Biochemist: What is the target, and where does the binder sit?

Structural biologist: It is bacterial dTDP-4-dehydrorhamnose 3,5-epimerase, an enzyme of rhamnose biosynthesis. The site spans several strands and their neighbouring loops, with hydrophobic side chains bordered by charged ones. All the structures and binding outcomes here come from computation, and none has been measured.

Biochemist: The target sequence is: MKITETFIQGLKVLEPKVFGDHRGWFMETYNEGTLKEAGIDIQFVQDNQSFSAAKGTLRGLHYQLNPNAQTKLVRCTKGAIFDVAVDIRKGSPTFGKWFGLELSAENKKQLLIPQGFAHGFMTVTDNVEVQYKVDNLYSPECDRGIIWNDSEIGIEWPLEITPILSEKDEKAPLLKDADNNFTYGEDK

The starting design, a 65-residue minibinder, is: MEEIFEKALKLAEKLISEEDKNYRYGVAGKDEEELEDGKKIVTNVYVYKDENGELVAEAKQFIRQ

A model of the two together, with the target as the first chain:
Amino acid sequence: MKITETFIQGLKVLEPKVFGDHRGWFMETYNEGTLKEAGIDIQFVQDNQSFSAAKGTLRGLHYQLNPNAQTKLVRCTKGAIFDVAVDIRKGSPTFGKWFGLELSAENKKQLLIPQGFAHGFMTVTDNVEVQYKVDNLYSPECDRGIIWNDSEIGIEWPLEITPILSEKDEKAPLLKDADNNFTYGEDK
Amino acid sequence: MEEIFEKALKLAEKLISEEDKNYRYGVAGKDEEELEDGKKIVTNVYVYKDENGELVAEAKQFIRQ
């Protein structure tokens, strides 16, 4: 497992080791022991999967409030996405900054998104499947959103097309108006 | 400005291997510089491979309140 730190504290890129032969390949997409040895001690409790048929589908930006905040380990298992995390921890030196990268079935890269981040992605191919692990269960009471095109965040989404959005995501608030109870502090 | 490009390119070198032939989009990030009137210049930097397979860094700037 290769782990790369980003310029946003806590936000990491993970690359599984891939073992190949004449039949194909094998990889451990998650190993608690390997991650714990690297200082990543997360107890994931729920796995999610989505399918998006059309290129330019945008999901996000999403988060859950404390006490049901979620760490997410995100991977793309079919097709490709541009995956984005926004630091929304109040008082963070990187508050309102974002990091994004392509995750794909071919590149096998994963994004580890800590609690206190908003998450979203745009599909860059047709027929995309995304899988991710979370460390807190879905909580409709804590579920929140931030509008995908907030000019104060300034995410550079690919494709230069009008995204396909849910009604909820289309109507999400700006970062400045969002319900947000995260505060930046030292790692626990 | 030069520091943010160097930072983005160093990160891309860790993330994008020579073997990544199908990589279409690079790593993006942003930085802020505060103006005297309290507004901020935000710089988004992203890195990608061009049609020749070379790493290219681009910056886009905008003003934020």
């Amino acid at each position: 497992m290769k782990i790369t730190e980003t310029f946003i504290q806590g936000l990491k890129v993970l690359e599984p080791k891939v073992f190949g032969d004449h039949r194909g390949w094998f990889m451990e997409t998650y190993n608690e022991g390997t991650l714990k040895e690297a200082g990543i001690d997360i107890q994931f409790v729920q796995d999610n999967q989505s399918f998006s048929a059309a290129k330019g589908t945008l999901r996000g930006l999403h988060y859950q409030l404390n006490p049901n905040a979620q760490t997410k380990l995100v991977r793309c298992t079919k097709g490709a996405i541009f995956d984005v995390a926004v630091d929304i921890r109040k008082g963070s030196p990187t508050f309102g900054k974002w990091f994004g990268l392509e995750l794909s079935a071919e590149n096998k890269k994963q994004l580890l998104i800590p609690q206190g981040f908003a998450h979203g992605f745009m599909t860059v191919t047709d027929n995309v499947e995304v899988q991710y692990k979370v460390d807190n269960l879905y909580s409709p009471e804590c579920d929140r959103g931030i509008i995908w095109n907030d000019s104060e965040i300034g995410i550079e989404w690919p494709l230069e097309i009008t995204p396909i959005l849910s009604e909820k995501d289309e109507k999400a608030p700006l970062l400045k108006d969002a319900d947000n109870n995260f505060t930046y502090g030292e790692d626990k | 400005m030069e520091e943010i490009f160097e930072k983005a390119l160093k990160l891309a070198e860790k993330l994008i291997s020579e073997e990544d032939k199908n990589y279409r989009y690079g790593v993006a990030g942003k930085d802020e510089e505060e103006l005297e009137d309290g507004k901020k210049i935000v710089t988004n930097v992203y890195v990608y491979k061009d049609e020749n397979g070379e790493l290219v860094a681009e910056a886009k700037q905008f003003i934020r309140q």

How do they meet?

Structural biologist: The binder's first helix lies against target T4, F7 and F99, and the following loop reaches target E102 and K109. Three binder strands cover the region around target W98 and E152 to E156. This is our working design until a variant outperforms it.

Biochemist: What happens in the first round, with L15K, A28F and G29F?

Structural biologist: The variant underperforms in silico. Originally, binder L15 in the helix rests against target T4 and V13, while in the first strand A28 meets target W98 and G29 grazes target F7. The variant has no reliable placement. Added charge or crowding could be responsible, but the replacements cannot be judged separately.

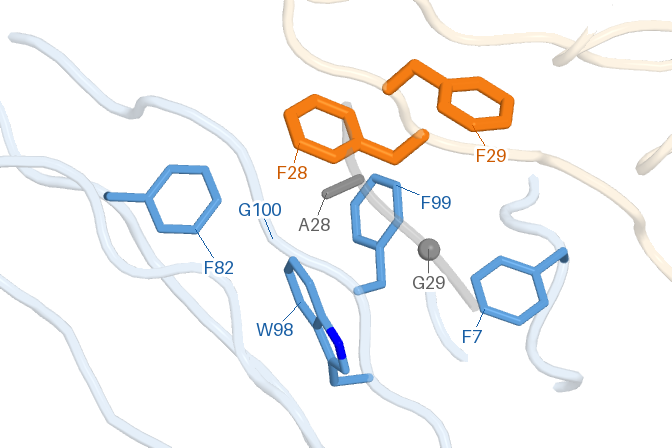
Binder A28F and G29F near target F7, W98 and F99, with old side chains gray, new ones orange and target residues blue. In every panel, a dashed line is a polar contact in that particular model; some don't hold up in repeat predictions, and the text doesn't count them.

Biochemist: And N44S, in the second strand?

Structural biologist: It is predicted to impair binding. Binder N44 touches target W98 and E156 and hydrogen-bonds to the backbone of target G154. Serine may be too short to do this, though the variant's position is too uncertain to tell.

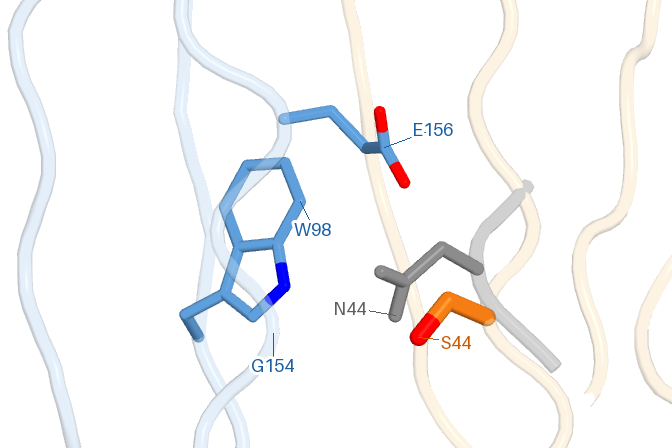
Binder N44S with target W98, G154 and E156.

Biochemist: What about R24E, in the loop?

Structural biologist: That replacement underperforms in silico. Binder R24 forms a salt bridge with target E102, so glutamate would put like charges together. Repulsion is only an inference, since no dependable complex emerges.

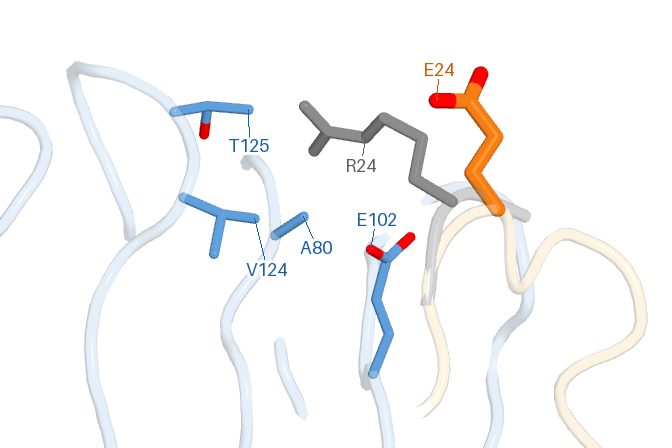
Binder R24E, laid onto the earlier pose, near target E102 and V124.

Biochemist: How do L15A, N44F and R64H fare together?

Structural biologist: They are predicted to impair binding, so the starting design stays. Alanine shortens binder L15, phenylalanine cannot make binder N44's side-chain hydrogen bond, and histidine is a poor substitute for third-strand R64 in its salt bridge with target E152. Any of these could matter, and the new contacts are unresolved.

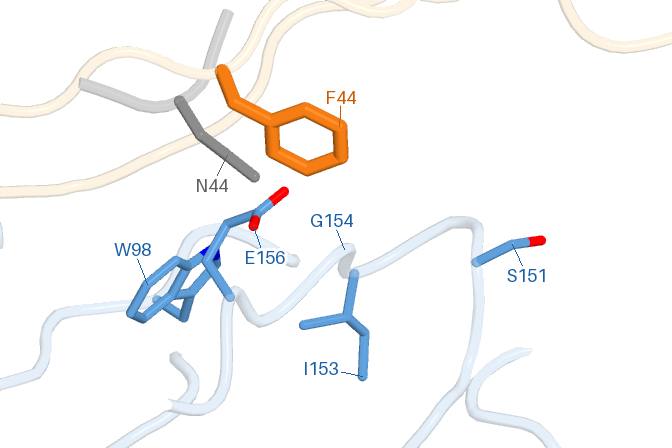
Binder N44F beside target W98, G154 and E156.

Biochemist: What comes of A8M, V27I and K60R?

Structural biologist: This variant outperforms by a wide margin in silico and becomes the working design. In the helix, binder A8 has no stable partner, whereas M8 reaches target F7 and F99. In the first strand, I27 keeps valine's contact with target F99 and adds L101. In the third, R60 preserves lysine's salt bridge to target E156. Fuller coverage of the hydrophobic surface plausibly helps, although no single replacement can take the credit.

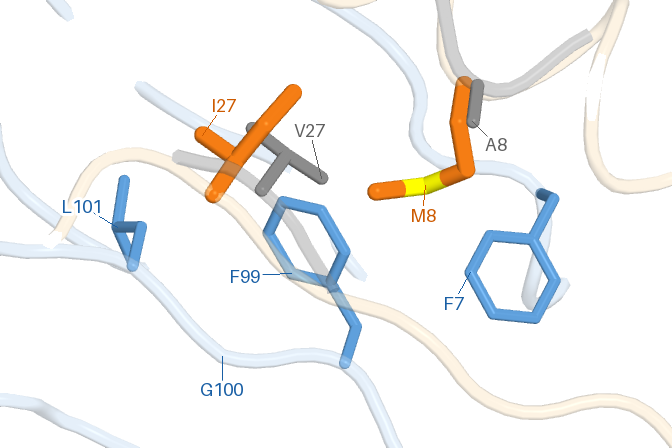
Binder V27I and A8M with target F7, F99 and L101.

Biochemist: What do G26M and K30W do?

Structural biologist: They are predicted to impair binding severely. Binder G26 and K30 make backbone-to-backbone hydrogen bonds with target E102 and W98 respectively, and K30 also bonds to the backbone of target E152 and I153. Those bonds disappear: M26 lies against target F99, while W30 meets target F7 and makes a backbone hydrogen bond with target K97. The first strand seems to lose its alignment.

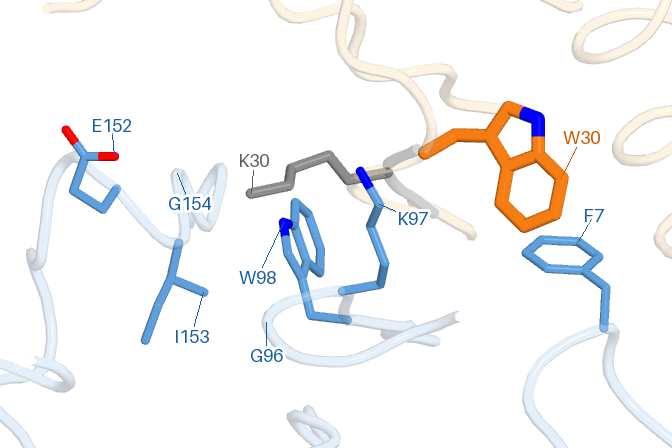
Binder K30W among target F7, K97, W98, E152 and I153.

Biochemist: And I4F, in the helix?

Structural biologist: It outperforms in silico and is carried forward. Both side chains contact target F7, but an aromatic ring may fit that neighbour better. Elsewhere, binder Y46 gains contact with target W98 while binder M8 loses target F99, so the benefit may not be purely local.

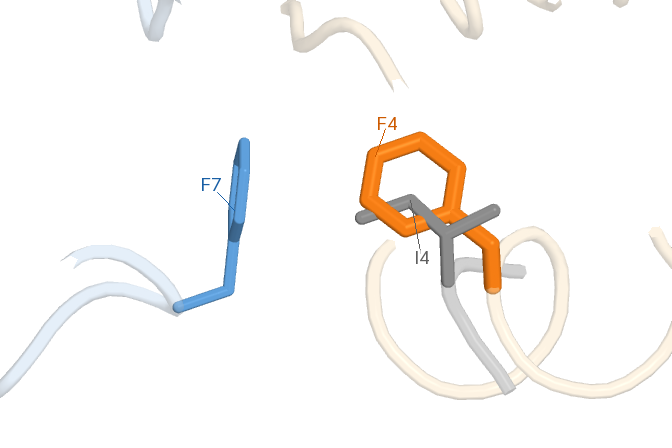
Binder I4F beside target F7.

Biochemist: How does the round with K7R, E32Q and N44Q go?

Structural biologist: The combination underperforms in silico. Binder R7 meets target F7 more fully than lysine does, position 32 still only brushes target K97 and E152, and Q44 retains the bond to target G154. Binder L11 loses contact with target F99, but the contacts do not clearly explain the result.

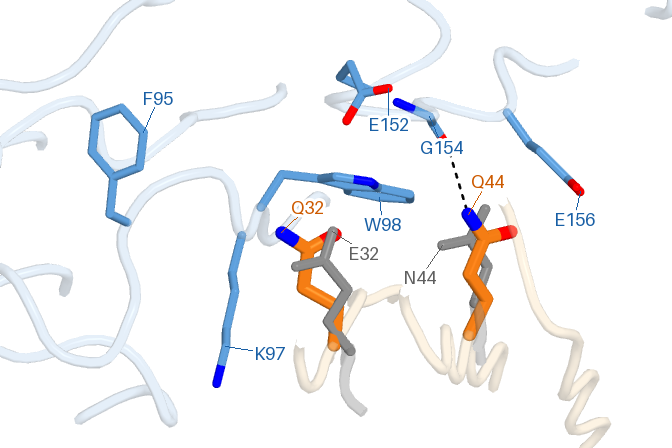
Binder N44Q and E32Q near target K97, E152 and G154.

Biochemist: What about G29H alone?

Structural biologist: It is predicted to impair binding greatly. Binder G29 lightly touches target F7, W98 and F99, whereas histidine only skims target K97, and neighbouring binder K30 loses its packing against target I153. There may be no room for a large side chain here, which would also fit the earlier variant containing G29F.

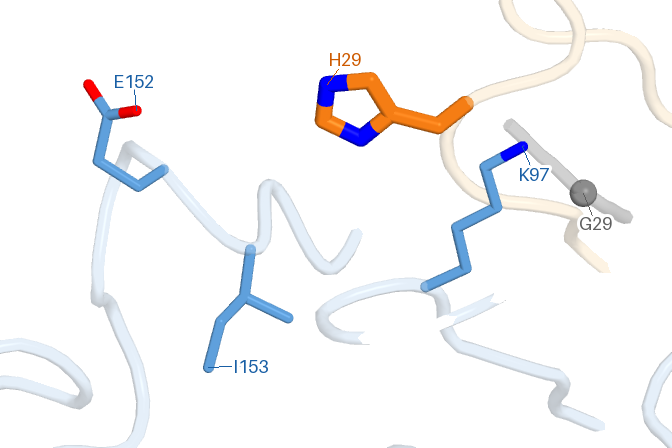
Binder G29H near target K97, E152 and I153, with the old binder laid onto the new pose.

Biochemist: And Y25N, in the loop?

Structural biologist: In silico, it underperforms badly. Binder Y25 nestles against target F82 and P158, and the variant cannot be placed with confidence. A small polar amide probably cannot replace the ring's broad contact with these nonpolar residues.

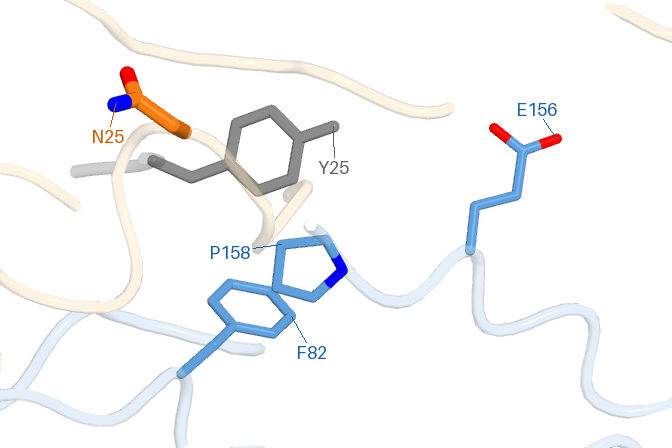
Binder Y25N, laid onto the earlier pose, with target F82, E156 and P158.

Biochemist: What does L15R do?

Structural biologist: This replacement is predicted to impair binding sharply. Binder L15 sits against target T4 and V13 and makes a backbone hydrogen bond with target K109. No trustworthy arrangement emerges with arginine, whose charge may suit neither that patch nor the nearby lysine. A need for hydrophobic bulk would also fit the variants containing L15K and L15A.

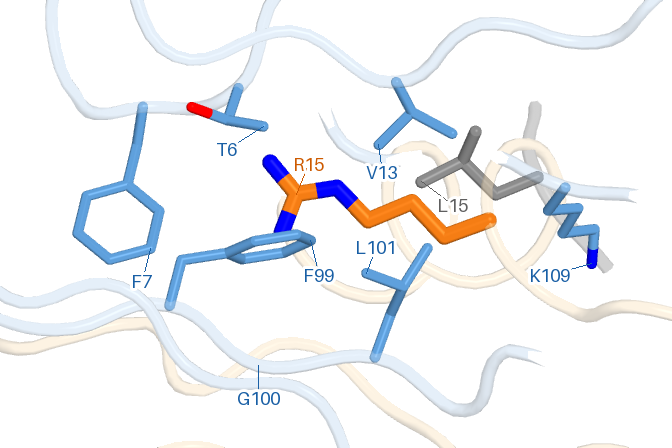
Binder L15R, laid onto the earlier pose, near target V13, L101 and K109.

Biochemist: How about I27L, K30Y and R60K?

Structural biologist: Together they underperform heavily in silico. Binder position 27 trades target F99 and L101 for F7, and Y30 has no lasting contact in place of lysine's hydrogen bonds. K60 keeps the salt bridge with target E156, so suspicion falls on the other two replacements without separating them.

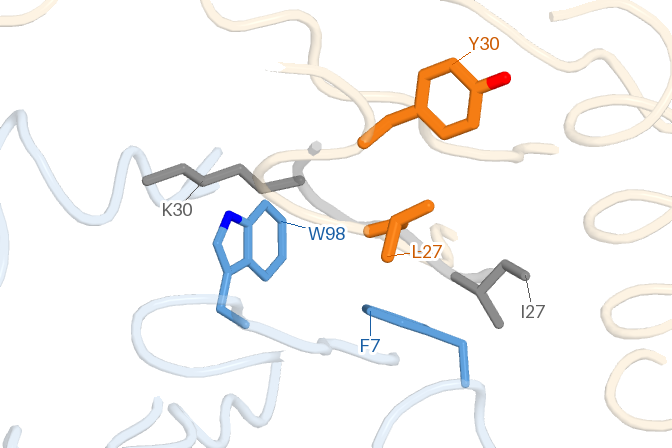
Binder K30Y and I27L near target F7 and W98, with the old binder laid onto the new pose.

Biochemist: What happens with K14E and F62Y?

Structural biologist: The pair is predicted to improve binding, and both join the working design. In the helix, binder E14 keeps the contact with target T4 and the backbone hydrogen bond to target K2, and adds a salt bridge with that lysine. In the third strand, Y62 just grazes target G154, where F62 has no consistent contact. Charge pairing is the likelier explanation, but it is not isolated.

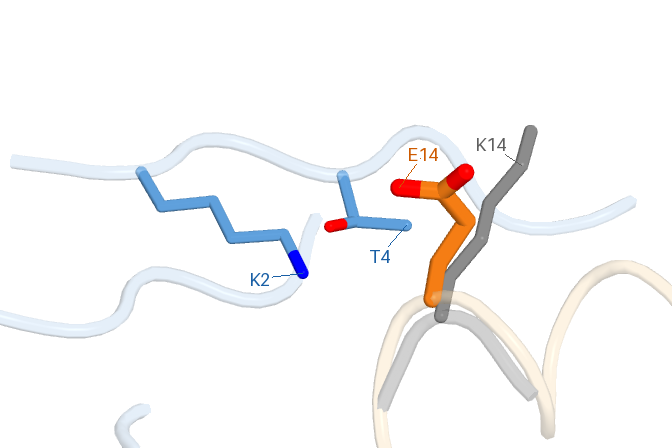
Binder K14E with target K2 and T4.

Biochemist: And Y25E?

Structural biologist: It underperforms by a large margin in silico. In the working design, binder Y25 lies against target E102, V124, P158 and L159. Glutamate turns instead to target N107 and K109, while binder Y23 and R24 lose their hydrogen bonds to target E102. A new hydrogen bond and salt bridge apparently cannot make up for the ring's packing.

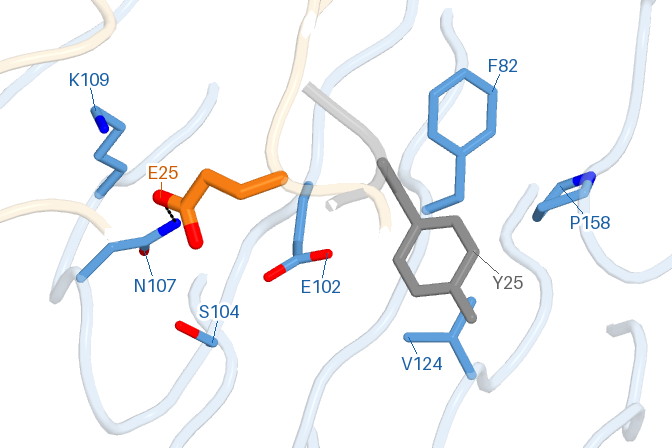
Binder Y25E among target E102, N107, K109, V124 and P158.

Biochemist: What about Y25L, K30Y and R64E?

Structural biologist: These are predicted to impair binding substantially and are not kept. Binder L25 only brushes target E102 and N107. Y30 retains backbone pairing with target W98 but loses lysine's bonds to target G96, E152 and I153. E64 gives up arginine's contact with target E152, perhaps through repulsion. Each loss could contribute.

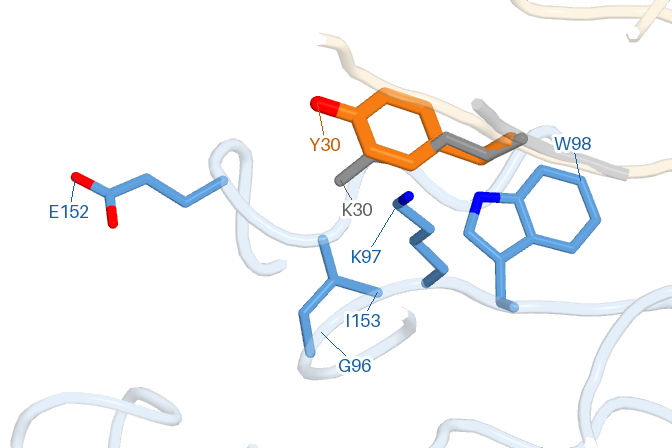
Binder K30Y with target G96, K97, W98, E152 and I153.

Biochemist: Which design comes out best overall?

Structural biologist: The one carrying I4F, A8M, K14E, V27I, K60R and F62Y. It far outperforms the start in silico, and its interface is confidently predicted. Its sequence is: MEEFFEKMLKLAEELISEEDKNYRYGIAGKDEEELEDGKKIVTNVYVYKDENGELVAEARQYIRQ

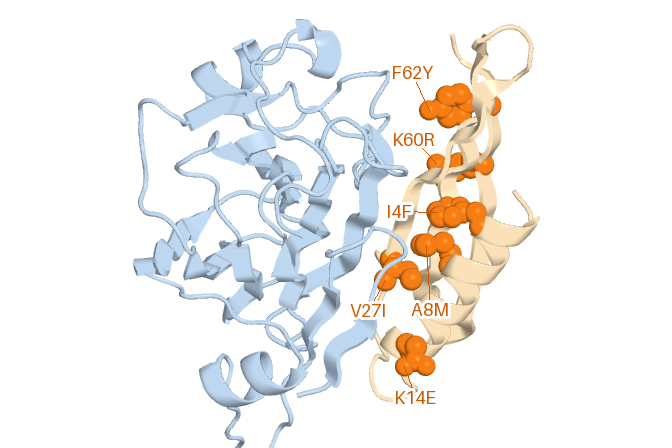
The whole final complex, with the target pale blue, the binder pale orange and side chains that differ from the start as orange spheres.

Biochemist: So what does this target want from a binder?

Structural biologist: The predictions favor a hydrophobic helix face, with binder F4 and M8 on target F7, L11 on target T6 and F99, and L15 on target T4 and V13. Alongside it, binder I27 covers target F99 and L101, and the loop prefers tyrosine at binder position 25, against target V124, P158 and L159.

They also favor close backbone pairing, joining binder G26, A28 and K30 to target E102, G100 and W98. That appears to call for small residues at binder positions 26, 28 and 29, and for lysine at 30 to reach the target's backbone. Around the edge, opposite charges meet: binder E14, D20, D31 and R60 pair with target K2, K109, K97 and E156 respectively.

Single replacements argue against arginine at binder position 15, glutamate at 24, asparagine or glutamate at 25, histidine at 29 and serine at 44. Aromatic residues at 30 also look unfavorable for predicted binding, though that evidence comes only from combined replacements.